# Editing a nanobody against a RelE/ParE family toxin

The starting design was a nanobody directed at a bacterial toxin of the RelE/ParE family, part of a type II toxin-antitoxin system. All structures and outcomes here were computed, and none was checked by experiment.

Target sequence: MEWKSSAIRELKSLPKEVVPKITQIVGDLSANPYPHGVKKLSGSEHTFRIREGSYRVVYRITKSSSLIEITRIGHRKDVYVR

Starting nanobody: QVQLVESGGGLVQAGGSLRLSCAASGFTISSYAVAWYRQAPGKEREWVAAINRSGDATRYADSVKGRFTISRDNAKNTVYLQMNSLKPEDTAVYYCNVLGGIYGDDLPGYWGQGTQVTVSA

Predicted starting complex, target first:
């Protein structure tokens, strides 16, 4: 599993009580990349979004290597830039 | 202090077996999914296997499927990698890690010293 530098900064900016919840659900992607409730994002066959409360995690799966890359993390209001 | 300590590496002939351990201290490993990685000299660190928090989902790199088994014993605060049918290509330093570190301060990963696995032809 890899992280974009921007996704790491986004995670570190979240409230302290949220960070463990997000890291736990992201960690489970390493064992199961398609958990219940996952949504594939339009415009890419390989980009997915999972939810934890009001927060969203966006990740990409490389088709040939099973590599998971965390690309965005944030509150739904921040992830859907207005 | 918070630590992940890898052990169980060694020298083994091709076709042999080793069991690696990832022991957590200072925190409860059952709260985290765990992955094993390896790094051969002159190569990038590569993902090997992962297990979710409950232990009911596992995933493996194609190069190790059918030969390696990840497991966890949350009562012992430990995760294991059983390596069977070892090949010279498995020679590397093996690391375990939790995703995101403990409370996010150790991103993108907390790396220990690892444990050396050497497989002779």
């Amino acid at each position: 599993m890899e992280w974009k530098s921007s996704a790491i900064r986004e995670l570190k900016s979240l409230p302290k009580e949220v960070v463990p919840k997000i890291t736990q659900i992201v960690g489970d992607l390493s064992a199961n990349p398609y958990p219940h409730g996952v949504k594939k994002l339009s415009g890419s066959e390989h980009t997915f979004r999972i939810r934890e409360g009001s927060y969203r995690v966006v990740y990409r799966i490389t088709k040939s290597s099973s590599l998971i890359e965390i690309t965005r993390i944030g509150h739904r209001k921040d992830v859907y830039v207005r | 202090q918070v630590q992940l300590v890898e052990s169980g590496g060694g020298l083994v002939q091709a076709g042999g077996s080793l069991r690696l351990s990832c022991a957590a201290s200072g925190f409860t490993i059952s709260s985290y999914a765990v992955a094993w990685y390896r790094q051969a000299p002159g190569k990038e660190r590569e993902w090997v296997a992962a297990i979710n928090r409950s232990g009911d989902a596992t995933r493996y790199a194609d190069s190790v499927k059918g030969r390696f088994t990840i497991s966890r014993d949350n009562a012992k605060n430990t995760v294991y990698l059983q390596m069977n049918s070892l090949k010279p290509e498995d020679t590397a330093v093996y690391y375990c890690n939790v995703l995101g570190g403990i409370y996010g301060d150790d991103l993108p990963g907390y790396w220990g010293q690892g444990t050396q696995v050497t497989v002779s032809a």

Residues are numbered sequentially along each chain, without an antibody numbering scheme. The nanobody sat against a target helix that includes Gln24, Gly27, Asp28, Ser30 and Ala31. From CDR1, Ser31 made a backbone hydrogen bond to Gln24, and Ala33 rested on Gly27. CDR2 supplied Ala50, Asn52, Arg53, Ala57 and Arg59, which covered the helix from Gln24 onward and reached Pro33 in the following loop. CDR3 contributed Leu99, also against Gly27.

Each variant was built from the best design so far, called the current lead, and compared with it. All edits were in the nanobody.

## 1. p.Ala50Leu

Relative to the starting design, p.Ala50Leu in CDR2 seemed to strongly disfavor complex formation in the model. The alanine methyl group had fitted against the target's Ser30 and Ala31, whereas the leucine variant could not be placed reliably. Small residues let two backbones approach closely, and leucine probably needed more room than this spot offered. The edit was dropped.

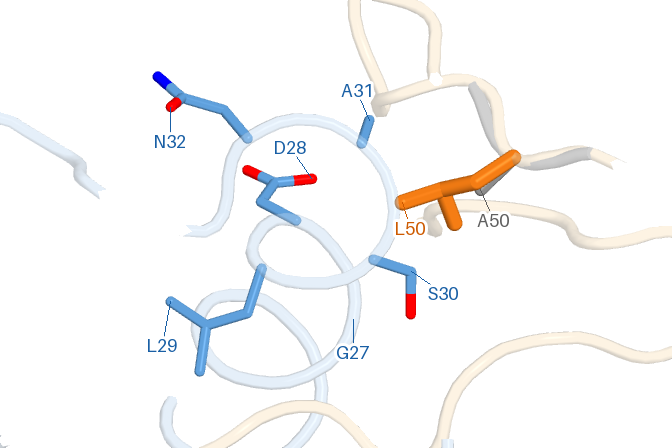
The p.Ala50Leu variant overlaid on the earlier pose near Ser30 and Ala31, with the old side chain gray, the new one orange and target residues blue. These views use one predicted model apiece and draw its polar contacts as dashes; some don't hold up in repeat predictions, and the text doesn't count them.

## 2. p.Arg59Asn

With p.Arg59Asn in CDR2, the nanobody was predicted to bind more loosely. Arginine had lain across the target's Ala31 and Pro33 and hydrogen bonded to the Ser30 backbone. With asparagine, the binding position became uncertain. An amide can also donate hydrogen bonds, but this one likely lacked the length to do both jobs. Arg59 stayed.

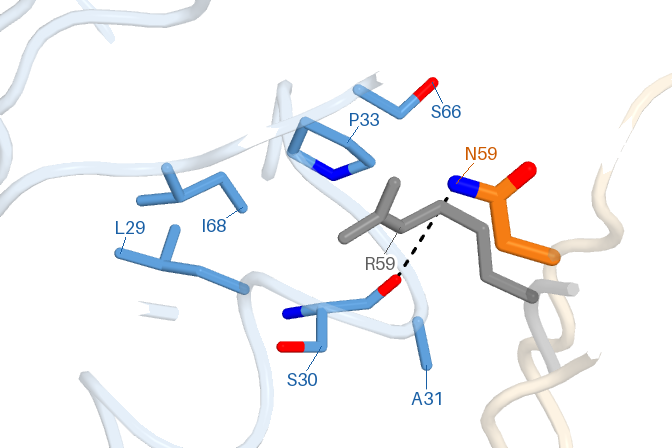
The p.Arg59Asn edit beside target residues Ser30, Ala31 and Pro33.

## 3. p.Thr58Ala + p.Leu99Asp + p.Leu107Phe

According to the model, p.Thr58Ala + p.Leu99Asp + p.Leu107Phe probably impaired recognition severely. Thr58 in CDR2 had only grazed the target's Ala31. In CDR3, Leu99 had covered Gly27, while Leu107 had no lasting contact. No dependable complex emerged. Burying a short, charged aspartate may have been costly, but the three effects could not be separated, and none of the edits was kept.

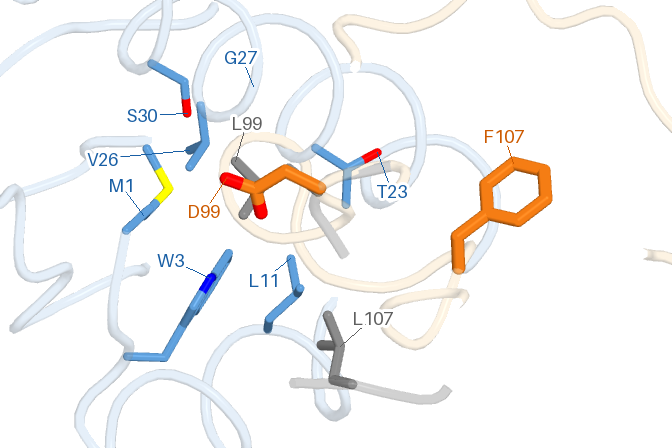
The p.Leu99Asp and p.Leu107Phe edits overlaid on the earlier pose, with target residues including Met1, Trp3, Gly27 and Ser30.

## 4. p.Ala33Arg

The CDR1 edit p.Ala33Arg appeared to make the predicted complex far less favorable. Ala33 had sat on the target's Gly27, where the absence of a side chain leaves the helix surface exposed. The arginine variant found no well-defined placement, presumably because so tight a junction could not hold a long, charged group. Alanine was retained.

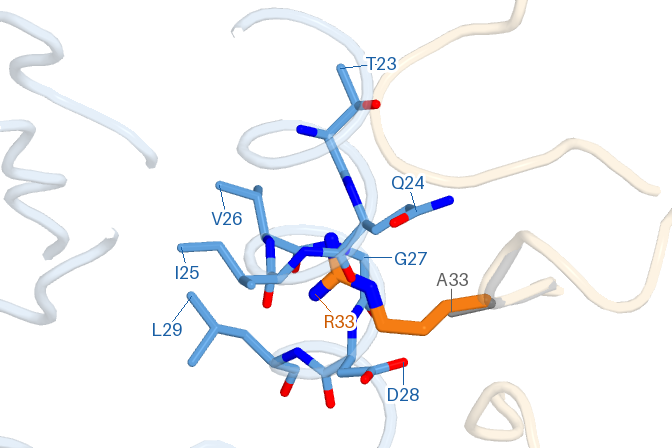
The p.Ala33Arg variant overlaid on the earlier pose near target residues Gln24, Gly27 and Asp28.

## 5. p.Leu99Glu

The nanobody carrying p.Leu99Glu in CDR3 was expected to bind more tightly. Glutamate preserved leucine's packing on the target's Gly27, extended it to Ser30, and hydrogen bonded to Ser30 and the Met1 backbone. Elsewhere, the nanobody's framework Tyr37 gained a hydrogen bond to the Met1 backbone, and its Pro108 settled against Trp3.

Glutamate's two methylene groups can pack while its carboxylate reaches polar partners. Aspartate, one carbon shorter, might have fallen short in variant 3, although the accompanying edits left that open. This variant became the current lead.

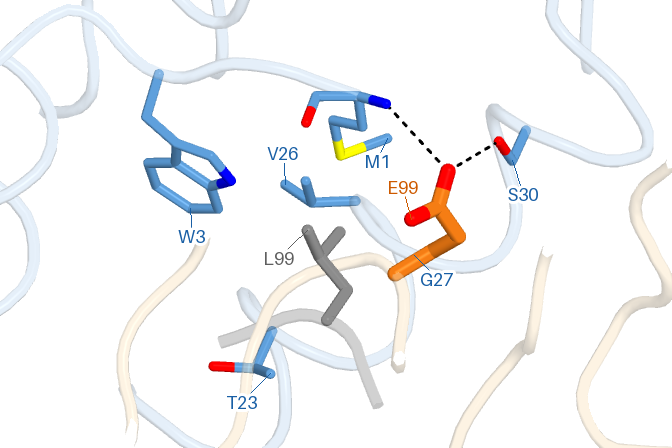
The p.Leu99Glu edit with target residues Met1, Gly27 and Ser30.

## 6. p.Arg53His

In the model, p.Arg53His in CDR2 probably weakened recognition a great deal. Arginine had packed against the target's Gln24 and Asp28 and hydrogen bonded to Gln24. It had also held Asp28 through both a salt bridge and a backbone hydrogen bond. The histidine variant gave no trustworthy arrangement. Histidine is shorter and mostly neutral, so in this background it may have been unable to replace those links. The current lead stood.

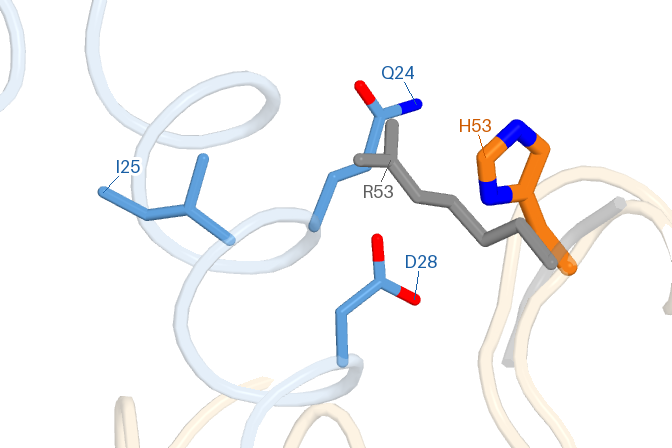
The p.Arg53His variant overlaid on the earlier pose beside target residues Gln24, Ile25 and Asp28.

## 7. p.Asn52Ser

Against the current lead, p.Asn52Ser in CDR2 seemed to strongly favor the computed complex. Asparagine had packed on the target's Asp28, whereas serine only brushed Asp28 and Ala31. Meanwhile Asp105 in CDR3 gained a salt bridge to the target's Lys12. The nanobody may have settled a little differently, but the local contacts did not explain so large a gain. Ser52 joined Glu99 in the current lead.

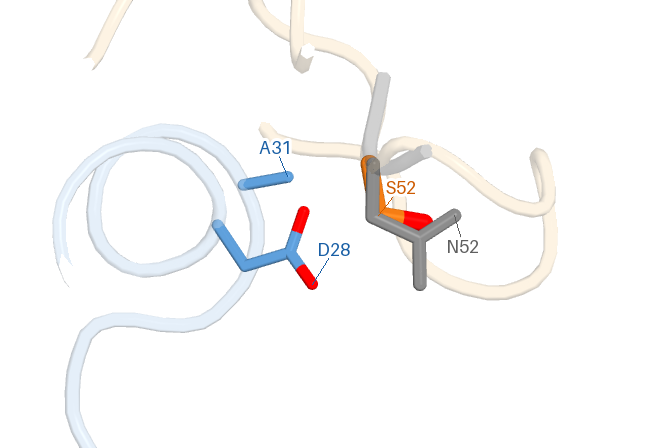
The p.Asn52Ser edit beside target residues Asp28 and Ala31.

## 8. p.Arg53His + p.Gly101Val + p.Asp106Leu

Together, p.Arg53His + p.Gly101Val + p.Asp106Leu gave tighter predicted binding. His53 kept the packing on the target's Gln24 and Asp28 and the backbone hydrogen bond to Asp28. It exchanged the salt bridge for a further hydrogen bond to Asp28 and gave up the bond to Gln24. The edit also removed a positive charge that had lain near the target's Lys21.

In CDR3, Val101 lightly touched Trp3 and Thr23, where glycine had grazed only Thr23. Position 106 made no steady contact before or after. The nanobody's Ile102 gained packing on Trp3, Ser52 closed onto Asp28, and Ser31 recovered its backbone bond to Gln24, while the Asp105 salt bridge disappeared.

No single edit could be credited. The contrast with variant 6 suggested that histidine's effect depended on its background, which now included Ser52 and two more CDR3 changes. All three edits were carried forward.

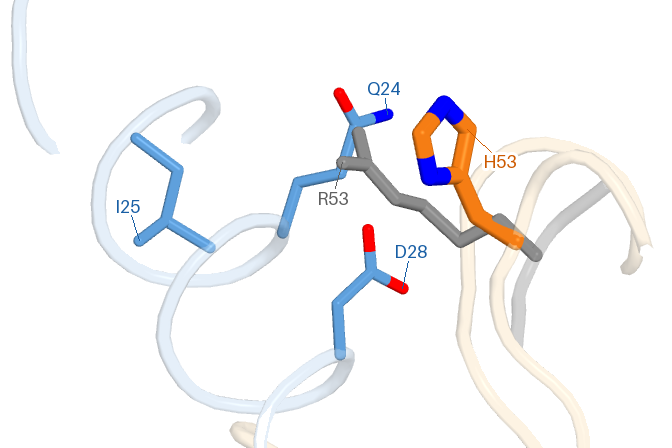
The p.Arg53His edit with target residues Gln24, Ile25 and Asp28.

## 9. p.Gly100Glu

The model indicated that p.Gly100Glu in CDR3 probably impaired recognition heavily. Glycine had skimmed the target's Met1, Trp3, Thr23, Val26 and Gly27, and with glutamate the complex could not be modelled convincingly. A carboxylate was likely a poor fit in this close, largely nonpolar setting, even though it had suited the adjacent position 99. The edit was discarded.

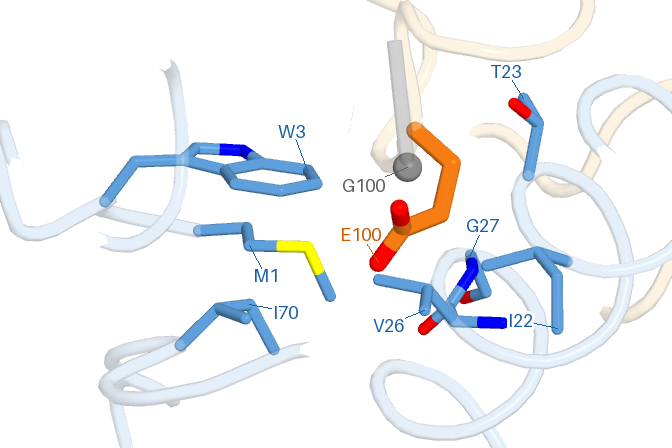
The p.Gly100Glu variant overlaid on the earlier pose among target residues Met1, Trp3, Thr23, Val26 and Gly27.

## 10. p.Ala57Gly + p.Arg59Tyr + p.Ile102Ser

The combination p.Ala57Gly + p.Arg59Tyr + p.Ile102Ser seemed to disfavor the modelled complex. Gly57 lost most of alanine's contact with the target's Ala31. Tyr59 still covered Ala31 and Pro33 and added Leu67, but lacked arginine's hydrogen bonds to the Ser30 and Ser66 backbones. In CDR3, Ser102 stayed against Trp3 and Ile8 but no longer reached Leu11.

The nanobody's Glu99 gained packing on Met1, while its Ser31 lost the bond to Gln24. Since each edit gave something up, any of them could have contributed. None was adopted.

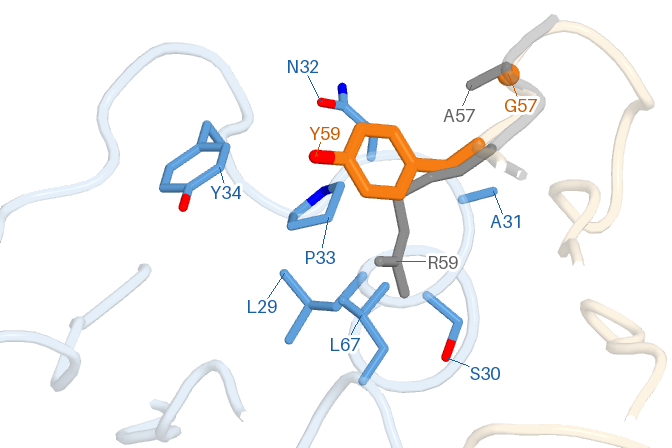
The p.Arg59Tyr and p.Ala57Gly edits near target residues Ser30, Ala31, Pro33 and Leu67.

## 11. p.Ser52Asp

With p.Ser52Asp, the nanobody was predicted to bind about as well as the current lead. Aspartate packed on the target's Asp28 as serine had, and the closeness of two negative charges carried no evident net penalty. Because aspartate is about as large as asparagine, size alone seemed an incomplete explanation for variant 7. Ser52 remained.

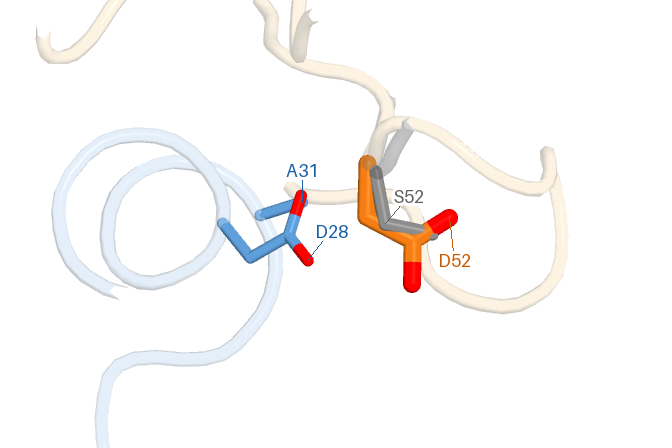
The p.Ser52Asp edit beside target residues Asp28 and Ala31.

## 12. p.Gly100Gln

By the model's account, p.Gly100Gln probably reduced recognition. Glutamine packed on the target's Thr23 alone, in place of glycine's light contact with a wider patch. This neutral counterpart of glutamate did less predicted harm, suggesting that charge was only part of the problem in variant 9. The edit was not kept.

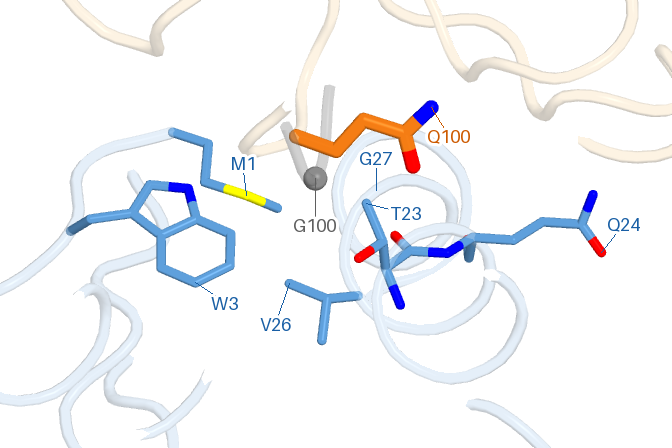
The p.Gly100Gln edit near target residues Trp3, Thr23, Val26 and Gly27.

## 13. p.Ser31Gly

The CDR1 edit p.Ser31Gly seemed to leave predicted complex formation essentially unaffected. The backbone hydrogen bond to the target's Gln24 gave way to a glancing contact, which suggested that this bond contributed little. The current lead kept its serine.

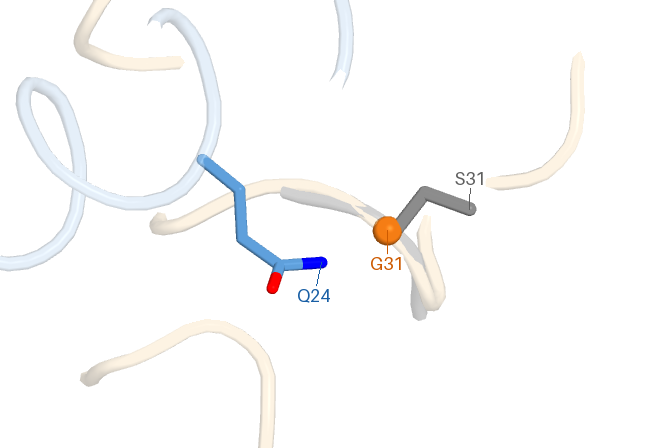
The p.Ser31Gly edit beside target residue Gln24.

## 14. p.Gly100Ile

The variant with p.Gly100Ile was computed to bind more loosely. Isoleucine packed on the target's Thr23, but the nanobody's Ile102 lost its hold on Trp3 and Ile8. Charged, polar and hydrophobic replacements had now all fallen behind glycine. The loop probably needed either its minimal size or its backbone flexibility to lie against the target, and Gly100 stayed.

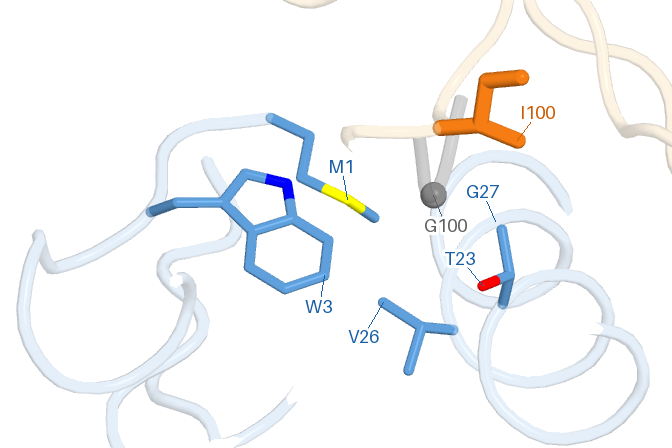
The p.Gly100Ile edit near target residues Trp3, Thr23, Val26 and Gly27.

## 15. p.Ser31Tyr + p.Ser52Leu + p.Thr58Ile

In the prediction, p.Ser31Tyr + p.Ser52Leu + p.Thr58Ile probably impaired recognition greatly. Tyr31 lost the bond to the target's Gln24, and Ile58 lost threonine's faint contact with Ala31. Leu52 packed on Ala31 as well as Asp28, and the nanobody's Pro108 met Ile8.

The losses spread beyond the edited sites: His53 lost its backbone bond to Asp28, Arg59 its bond to Ser66, and Ile102 its packing on Trp3. The added bulk may have shifted the whole nanobody, though no one edit could be blamed. All three were set aside.

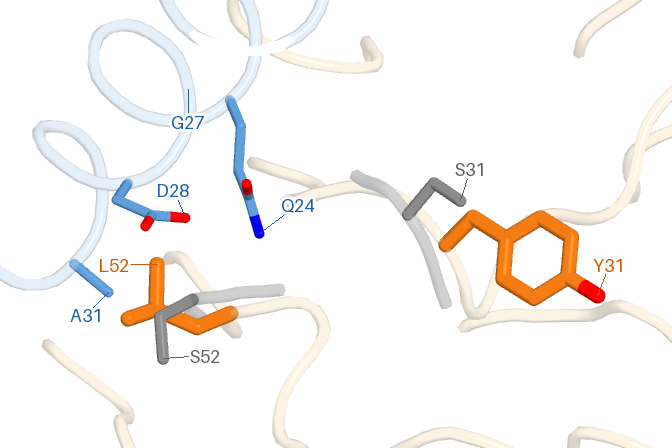
The p.Ser52Leu and p.Ser31Tyr edits with target residues Gln24, Gly27, Asp28 and Ala31.

## 16. p.Ile102Val

Relative to the current lead, p.Ile102Val in CDR3 appeared to leave the modelled complex about as favorable. Valine, one carbon smaller, kept the packing on the target's Trp3 and Ile8 but missed Leu11. That last contact therefore seemed dispensable, and its loss alone was unlikely to explain variant 10. Ile102 was retained.

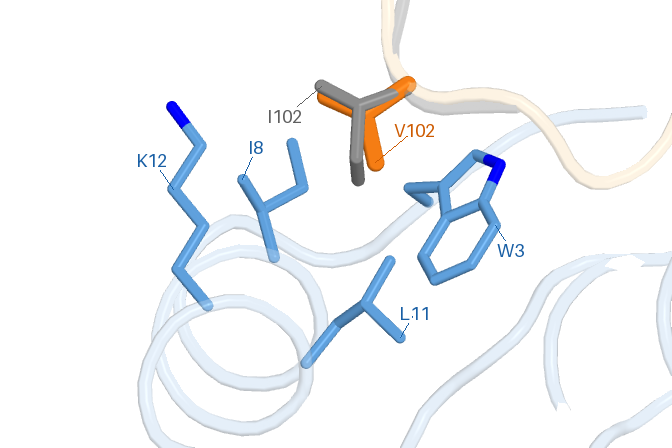
The p.Ile102Val edit with target residues Trp3, Ile8 and Leu11.

## The final design and what the target favored

The best design overall was variant 8, which differed from the start by p.Asn52Ser + p.Arg53His + p.Leu99Glu + p.Gly101Val + p.Asp106Leu. Its predicted binding was far better than that of the starting design, and its interface was modelled with confidence.

Final nanobody: QVQLVESGGGLVQAGGSLRLSCAASGFTISSYAVAWYRQAPGKEREWVAAISHSGDATRYADSVKGRFTISRDNAKNTVYLQMNSLKPEDTAVYYCNVEGVIYGDLLPGYWGQGTQVTVSA

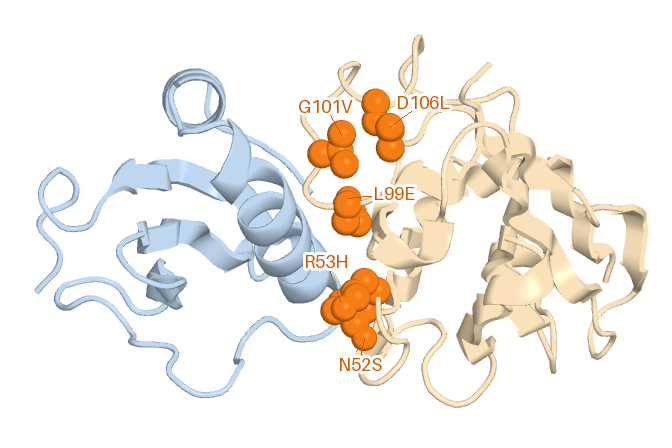
The whole final complex, with the target pale blue, the nanobody pale orange and the side chains that differ from the start as orange spheres.

The predictions favored a close fit along the target helix from Thr23 to Ala31, with small nanobody residues at the tightest points: Ala33 over Gly27, Ala50 over Ser30 and Ala31, and Gly100 beside Thr23 and Val26. Facing Asp28, position 52 did well with serine and comparably with aspartate. Position 53 packed and hydrogen bonded there as either arginine or histidine, but histidine was favored only in combination with other edits.

Longer polar side chains were favored where they could both pack and hydrogen bond, as Glu99 did at Gly27 and Ser30, and Arg59 did across Ala31 and Pro33 to the Ser30 and Ser66 backbones. A branched hydrophobic residue at 102, isoleucine or valine, suited the target's Trp3 and Ile8. Framework Tyr37 and Trp47 completed the interface at Met1 and Ser66.

The predictions argued against enlarging positions 33, 50 or 100, shortening Arg59 to asparagine, or adding bulk at 31, 52 and 58 together.